The target was an HdeA/HdeB family protein from Bradyrhizobium.

Target sequence: MIKRALIAALVFVAPACRVSAQDAKVSVDMIGIGRMSCAHWQSTQAHRLEGTIWIYGFWTGLNYVAAASDQTQAKIDVAAIAAQVEKTCAQQTSQPLASAVWTTYLESKR

Starting binder sequence: SEAELRRLQARARRYRRYIRMTQEEIDKVKDALEKLAANDDMDEDEKRRKRTALETFLFLYRGHRSDLEAFLADTEAQIAALQ

Folding the sequences together gives this model.
Amino acid sequence: MIKRALIAALVFVAPACRVSAQDAKVSVDMIGIGRMSCAHWQSTQAHRLEGTIWIYGFWTGLNYVAAASDQTQAKIDVAAIAAQVEKTCAQQTSQPLASAVWTTYLESKR
Amino acid sequence: SEAELRRLQARARRYRRYIRMTQEEIDKVKDALEKLAANDDMDEDEKRRKRTALETFLFLYRGHRSDLEAFLADTEAQIAALQ
Repeated sequence: MIKRALIAALVFVAPACRVSAQDAKVSVDMIGIGRMSCAHWQSTQAHRLEGTIWIYGFWTGLNYVAAASDQTQAKIDVAAIAAQVEKTCAQQTSQPLASAVWTTYLESKR
Repeated sequence: SEAELRRLQARARRYRRYIRMTQEEIDKVKDALEKLAANDDMDEDEKRRKRTALETFLFLYRGHRSDLEAFLADTEAQIAALQ
């Protein structure tokens, strides 16, 4: 009696690639080390220094846009910013540094 | 494992909260743009500068919302794979 093996040729597209119900799709290209992961930021002392400077620059940019738009700026001690971003990075070290900074910024406005 | 599922579910809840917070900022700026467009008494150069700032805000925050939505979708896919 010959047993037939069924081929499961699975060519799947990840089901979460698109969300069609949203307002407008926007993509923002991050420039510099902020597009790299939190793990990359923490991988060497040179990357930690470069990423920390980048964090302050991006934070200032978010405050600039908020100020120019009459929106609330983040209110956090400057000395605490990098430590708070490290806490956010610890939630998922594979996330982009820019995303971790932005999340920390939003938390700091509350 | 049950512990991993709980960690992923907590992560998904955080991303949903961050998406909501980002959307709230977007909605405030959209309202500000409407009010700016209706202001007939403002100097045209000042109006243009404020419009540019508000549109920059929208562009940046919509990008952040899109990133957070992608992270949430990936997290939800991982949850589904464990069930």

All structures and binding outcomes here were predicted, and none was measured.

## Round 1: V29T

Val29, in the binder's first helix, only grazed target Gln71. Replacing it with threonine left predicted binding about level with the starting design, which remained the reference. The new hydroxyl hydrogen-bonded to Gln71, and binder Arg62 gained a salt bridge to target Asp23, but neither brought a clear benefit.

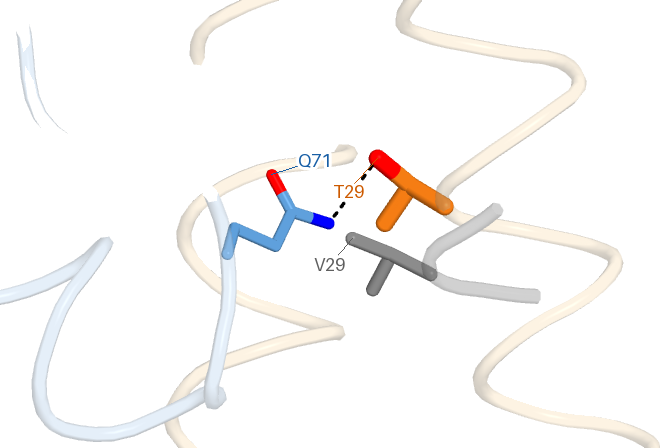
V29T is shown beside target Gln71, with the old side chain gray, the new one orange and the target blue. Dashes in these pictures mark polar contacts in a single prediction; a bond that most other predictions lack is treated as absent in the text.

## Round 2: H64Y

Binder His64, in the second helix, lay against target Ser99 and Trp102. The calculation had no clear preference between histidine and tyrosine. Tyr64 reached target Phe58, Ala98 and Trp102, and the binder shifted, bringing its first helix against Trp102. Lost contacts with target Ala68, Asp70 and Gln92 may have offset these gains.

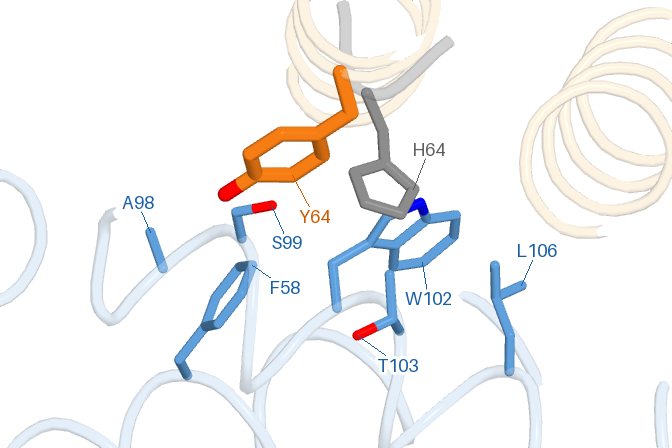
H64Y is shown among target Phe58, Ala98, Ser99 and Trp102.

## Round 3: M21I

Met21, in the binder's first helix, spanned target Leu106, Glu107 and Arg110. Isoleucine was roughly equivalent by the score. This shorter, branched side chain kept only the Arg110 contact, suggesting that methionine's wider reach was dispensable.

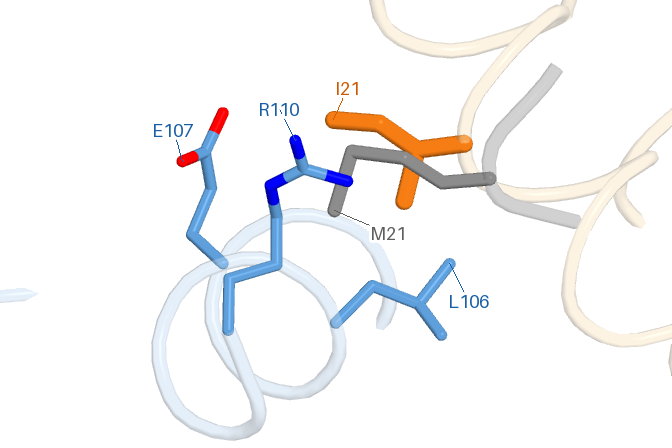
M21I is shown with target Leu106, Glu107 and Arg110.

## Round 4: E24D

Binder Glu24, also in the first helix, made marginal contact with target Arg110. Shortening it to aspartate was computed to be neutral. Asp24 kept the charge but had no consistent partner on the target, so the original contact probably contributed little.

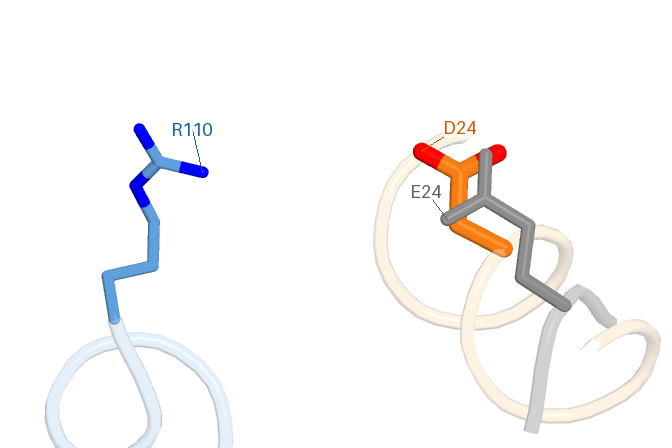
E24D is shown near target Arg110.

## Round 5: R14V

Arg14, in the binder's first helix, rested against target Gln91. With valine there, predicted binding was weaker. The complex could not be modelled reliably, so no contacts explained the loss, though valine may have been too short to reach the target.

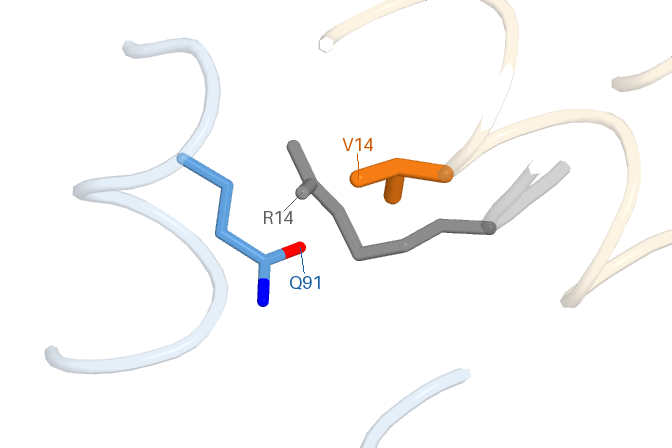
R14V is shown near target Gln91.

## Round 6: R14W

Tryptophan next replaced binder Arg14 beside target Gln91, and predicted binding hardly changed. Trp14 lay against target Thr88, Gln91 and Thr103 and hydrogen-bonded to Gln91. The binder also shifted, gaining contacts with target Trp102 while losing others with Ala68, Asp70 and Gln71. A large, uncharged side chain could apparently stand in for arginine.

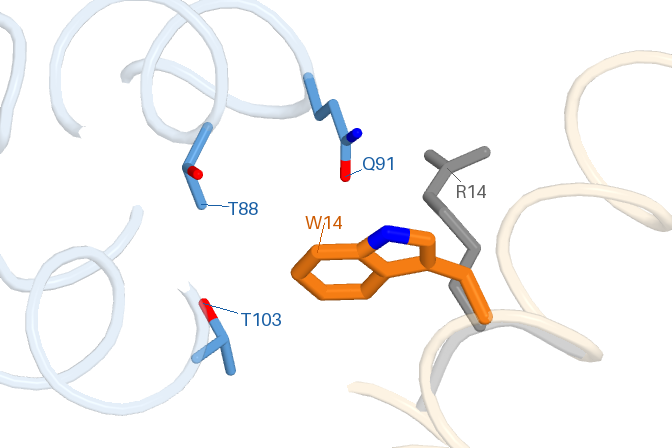
R14W is shown with target Thr88, Gln91 and Thr103.

## Round 7: R14Y/T22F

Two aromatic replacements entered the binder's first helix, where Arg14 had contacted target Gln91 and Thr22 had brushed target Leu106. The pair was disfavored by the calculation. No dependable binding arrangement emerged, and this round alone could not separate the two effects.

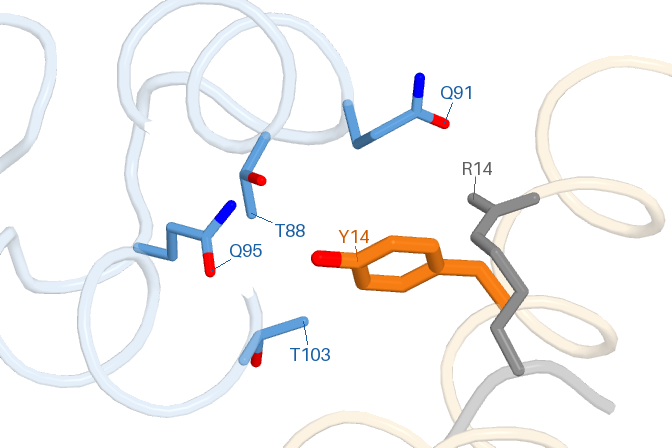
R14Y is shown with target Thr88, Gln91, Gln95 and Thr103.

## Round 8: R14Y

Binder Arg14, the neighbor of target Gln91, became tyrosine while Thr22 stayed in place. The design was on a par with the reference by the score, although its placement on the target was uncertain. This pointed to T22F as the liability in round 7, at least alongside Tyr14, perhaps because the rigid ring fitted poorly.

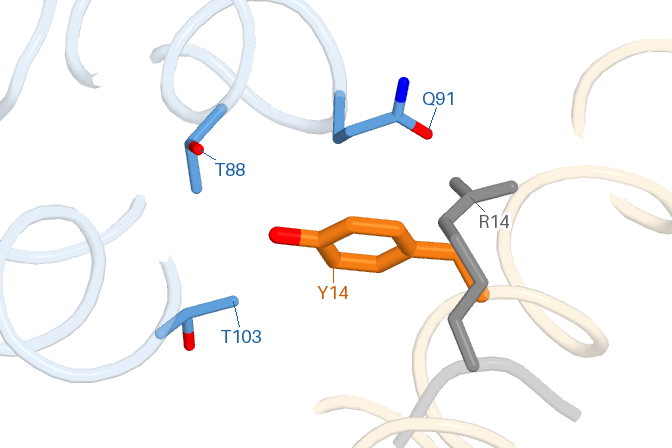
R14Y is shown with target Thr88, Gln91 and Thr103.

## Round 9: R11K/L60A

Binder Arg11, in the first helix, touched target Gln92, while binder Leu60, in the second, sat against target Val28 and Trp102. Shortening both was computed to be unfavorable. The model was too uncertain to supply new contacts. Losing leucine's hydrophobic surface was a plausible cause, but the lysine could also have been responsible.

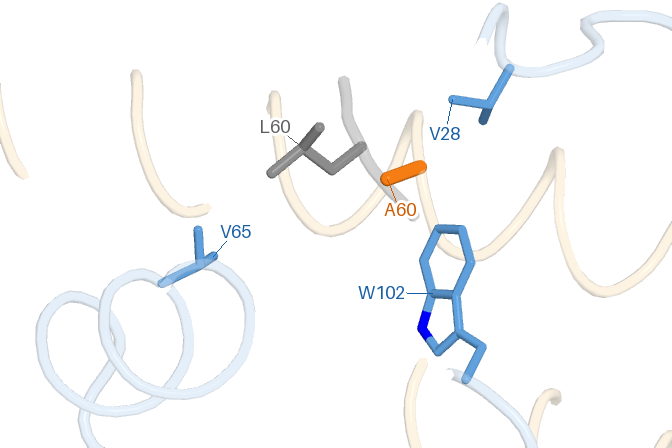
L60A is shown with target Val28, Val65 and Trp102.

## Round 10: V29A

Binder Val29, in glancing contact with target Gln71, was trimmed to alanine. Predicted binding was much stronger, and this design became the reference.

Ala29 itself still only skimmed Gln71. Elsewhere, binder Arg11 gained a hydrogen bond to target Gln92, binder Phe57 reached target Ser69, and binder Leu60 exchanged target Trp102 for Val65. Binder Phe59 lost its contact with target Val28. Since valine-sized threonine had made no difference, removing bulk may have let the helices settle better against the target.

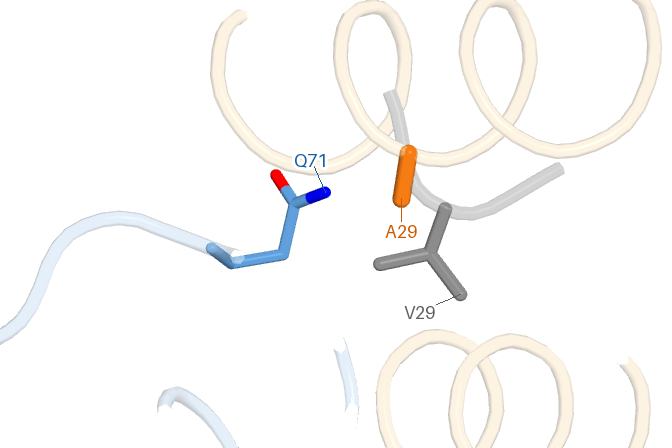
V29A is shown beside target Gln71.

## Round 11: R11Q/R14N

In the new reference, binder Arg11 and Arg14 hydrogen-bonded to target Gln92 and Gln91, respectively. Exchanging both for neutral amides was inferior by the score. Gln11 preserved its hydrogen bond, whereas Asn14 scarcely reached Gln91. That fitted a need for a large side chain at position 14, although neither replacement was tested alone.

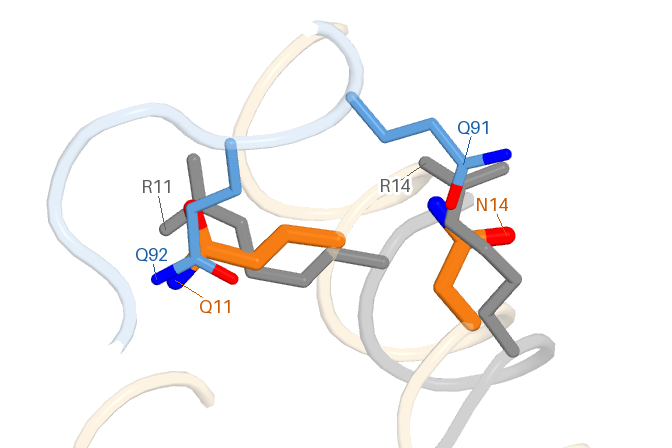
R11Q/R14N is shown with target Gln91 and Gln92.

## Round 12: F57W

Phe57, in the binder's second helix, nestled among target Val65, Ala66, Ser69 and Gln71. The calculation strongly disfavored tryptophan. The larger ring reached target Leu62 but left Ser69. Despite some gains elsewhere, the binder lost hydrogen bonds to target Gln92 and Lys109 and a salt bridge to target Lys25. Accommodating the indole probably disturbed the wider interface.

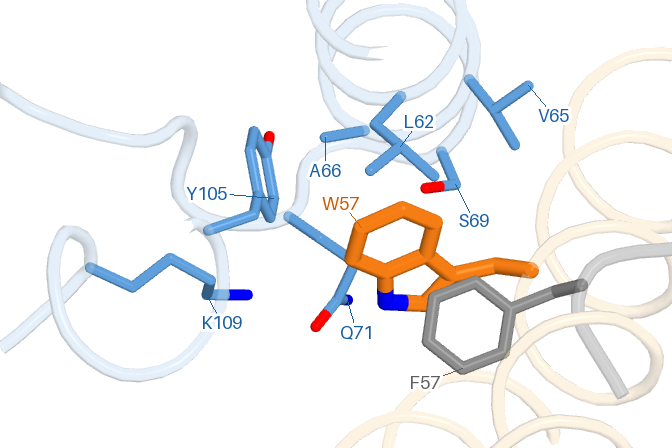
F57W is shown among target Leu62, Val65, Ala66, Ser69 and Gln71.

## Round 13: M21R/A29M

Binder Met21 lay across target Leu106, Glu107 and Arg110, and binder Ala29 lightly touched target Gln71. With both replaced, predicted binding was far weaker.

Arg21 hydrogen-bonded to the backbone of Leu106 but put its positive charge near Arg110. Met29 pressed against Gln71, and the contacts with target Gln92 and Ser69 gained in round 10 disappeared. Charge repulsion, renewed bulk at position 29, or both could have caused the decline.

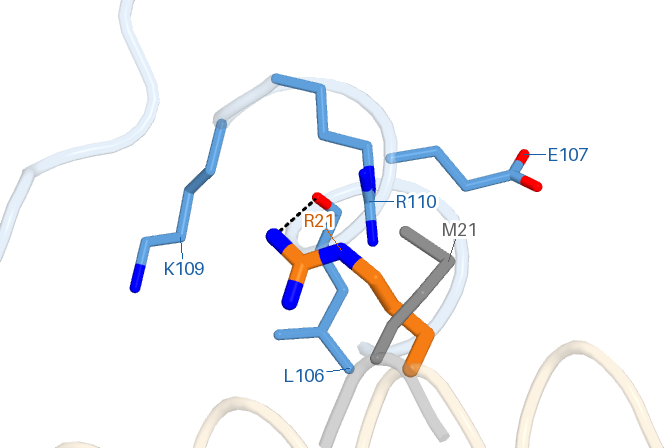
M21R is shown with target Leu106, Glu107, Lys109 and Arg110.

## Round 14: R62K/D67I

In the binder's second helix, Arg62 grazed target Val26 and Asp67 hydrogen-bonded to target Ser27. The double replacement was computed to be unfavorable. Lys62 contacted Val26 and formed a salt bridge with target Asp23, but Ile67 only brushed target Val28, and binder Ser66 lost touch with target Lys25. Giving up the Ser27 hydrogen bond may have outweighed the gains, though the effects were not separated.

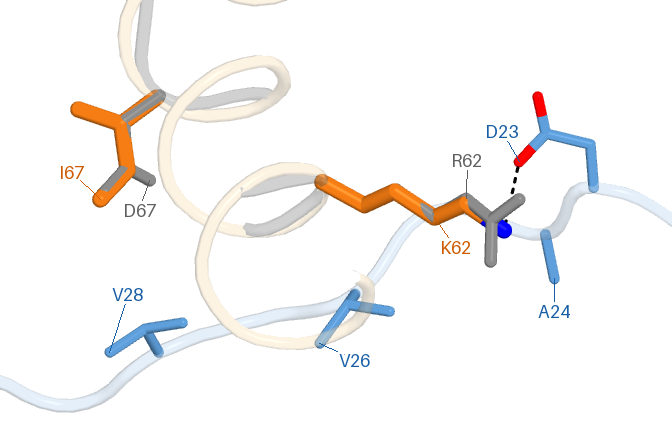
R62K/D67I is shown near target Asp23, Val26 and Val28, with the old binder superimposed on the new pose.

## Round 15: T22L/G63A

Binder Thr22 made faint contact with target Trp102 and Leu106, as did binder Gly63 with target Val26 and Val28. The calculation favored this pair of replacements, which joined V29A in the reference.

Leu22 settled against Leu106 and Ala63 against Val26. Binder Tyr18 also gained a hydrogen bond to target Gln91, and binder Leu60 regained Trp102. Both replacements added nonpolar contact and usually stabilize helices, so either could have helped. Leucine may also have adapted to a space that did not suit phenylalanine.

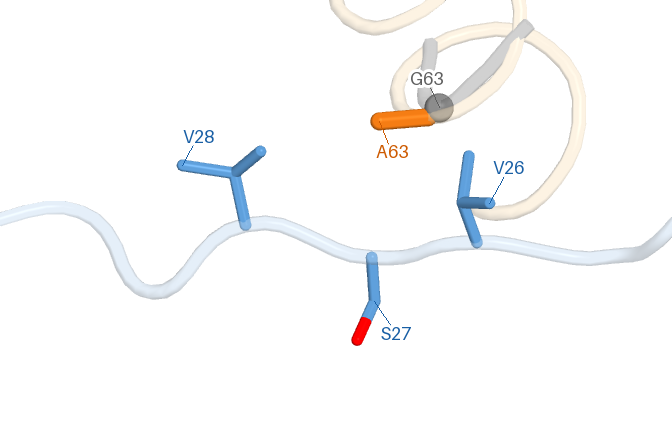
G63A is shown with target Val26, Ser27 and Val28.

## Round 16: F57W

Tryptophan was tried in the updated reference, where binder Phe57 still contacted target Val65, Ala66, Ser69 and Gln71. The result was markedly inferior by the score. Trp57 kept the same partners, so local contacts did not explain the drop. As in round 12, binder Arg11 lost its hydrogen bond to target Gln92, suggesting that the extra bulk had distant effects.

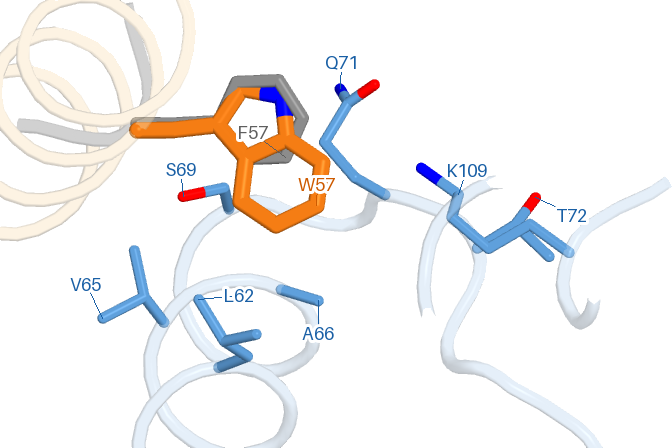
F57W is shown among target Val65, Ala66, Ser69 and Gln71.

## Final design and what the predictions favored

The best design came from round 15 and carried T22L/V29A/G63A. Its predicted binding was much stronger than that of the starting design, and its interface was modelled with confidence.

Final binder sequence: SEAELRRLQARARRYRRYIRMLQEEIDKAKDALEKLAANDDMDEDEKRRKRTALETFLFLYRAHRSDLEAFLADTEAQIAALQ

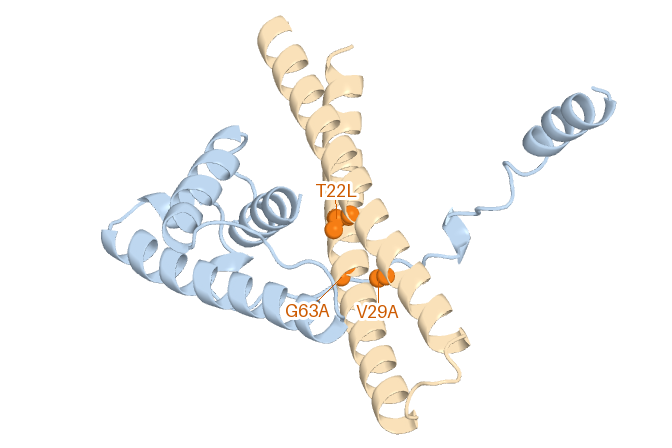
The final complex is shown with the target pale blue, the binder pale orange and the T22L/V29A/G63A side chains as orange spheres.

The predictions favored a hydrophobic binding face with polar contacts around it. On the second helix, binder Phe57 covered the target patch around Val65 and Ser69, while binder Leu60, Tyr61 and His64 gathered at target Trp102. On the first, binder Met21 and Leu22 met target Leu106. Binder Arg11, Arg14, Tyr15 and Tyr18 hydrogen-bonded to target Gln91 or Gln92, and binder Arg17, Glu25 and Lys50 formed salt bridges with target Glu107, Lys109 and Asp70, respectively.

The preferred binder had a small alanine at position 29, a long or large side chain at 14, phenylalanine at 57, and leucine at 22 together with alanine at 63. The clearest things to avoid were tryptophan at 57 and valine at 14, and probably phenylalanine at 22. R11K/L60A, R11Q/R14N, M21R/A29M and R62K/D67I were disfavored as pairs. Overall, the predictions rewarded modest adjustments of fit more than extra hydrogen bonds or larger rings.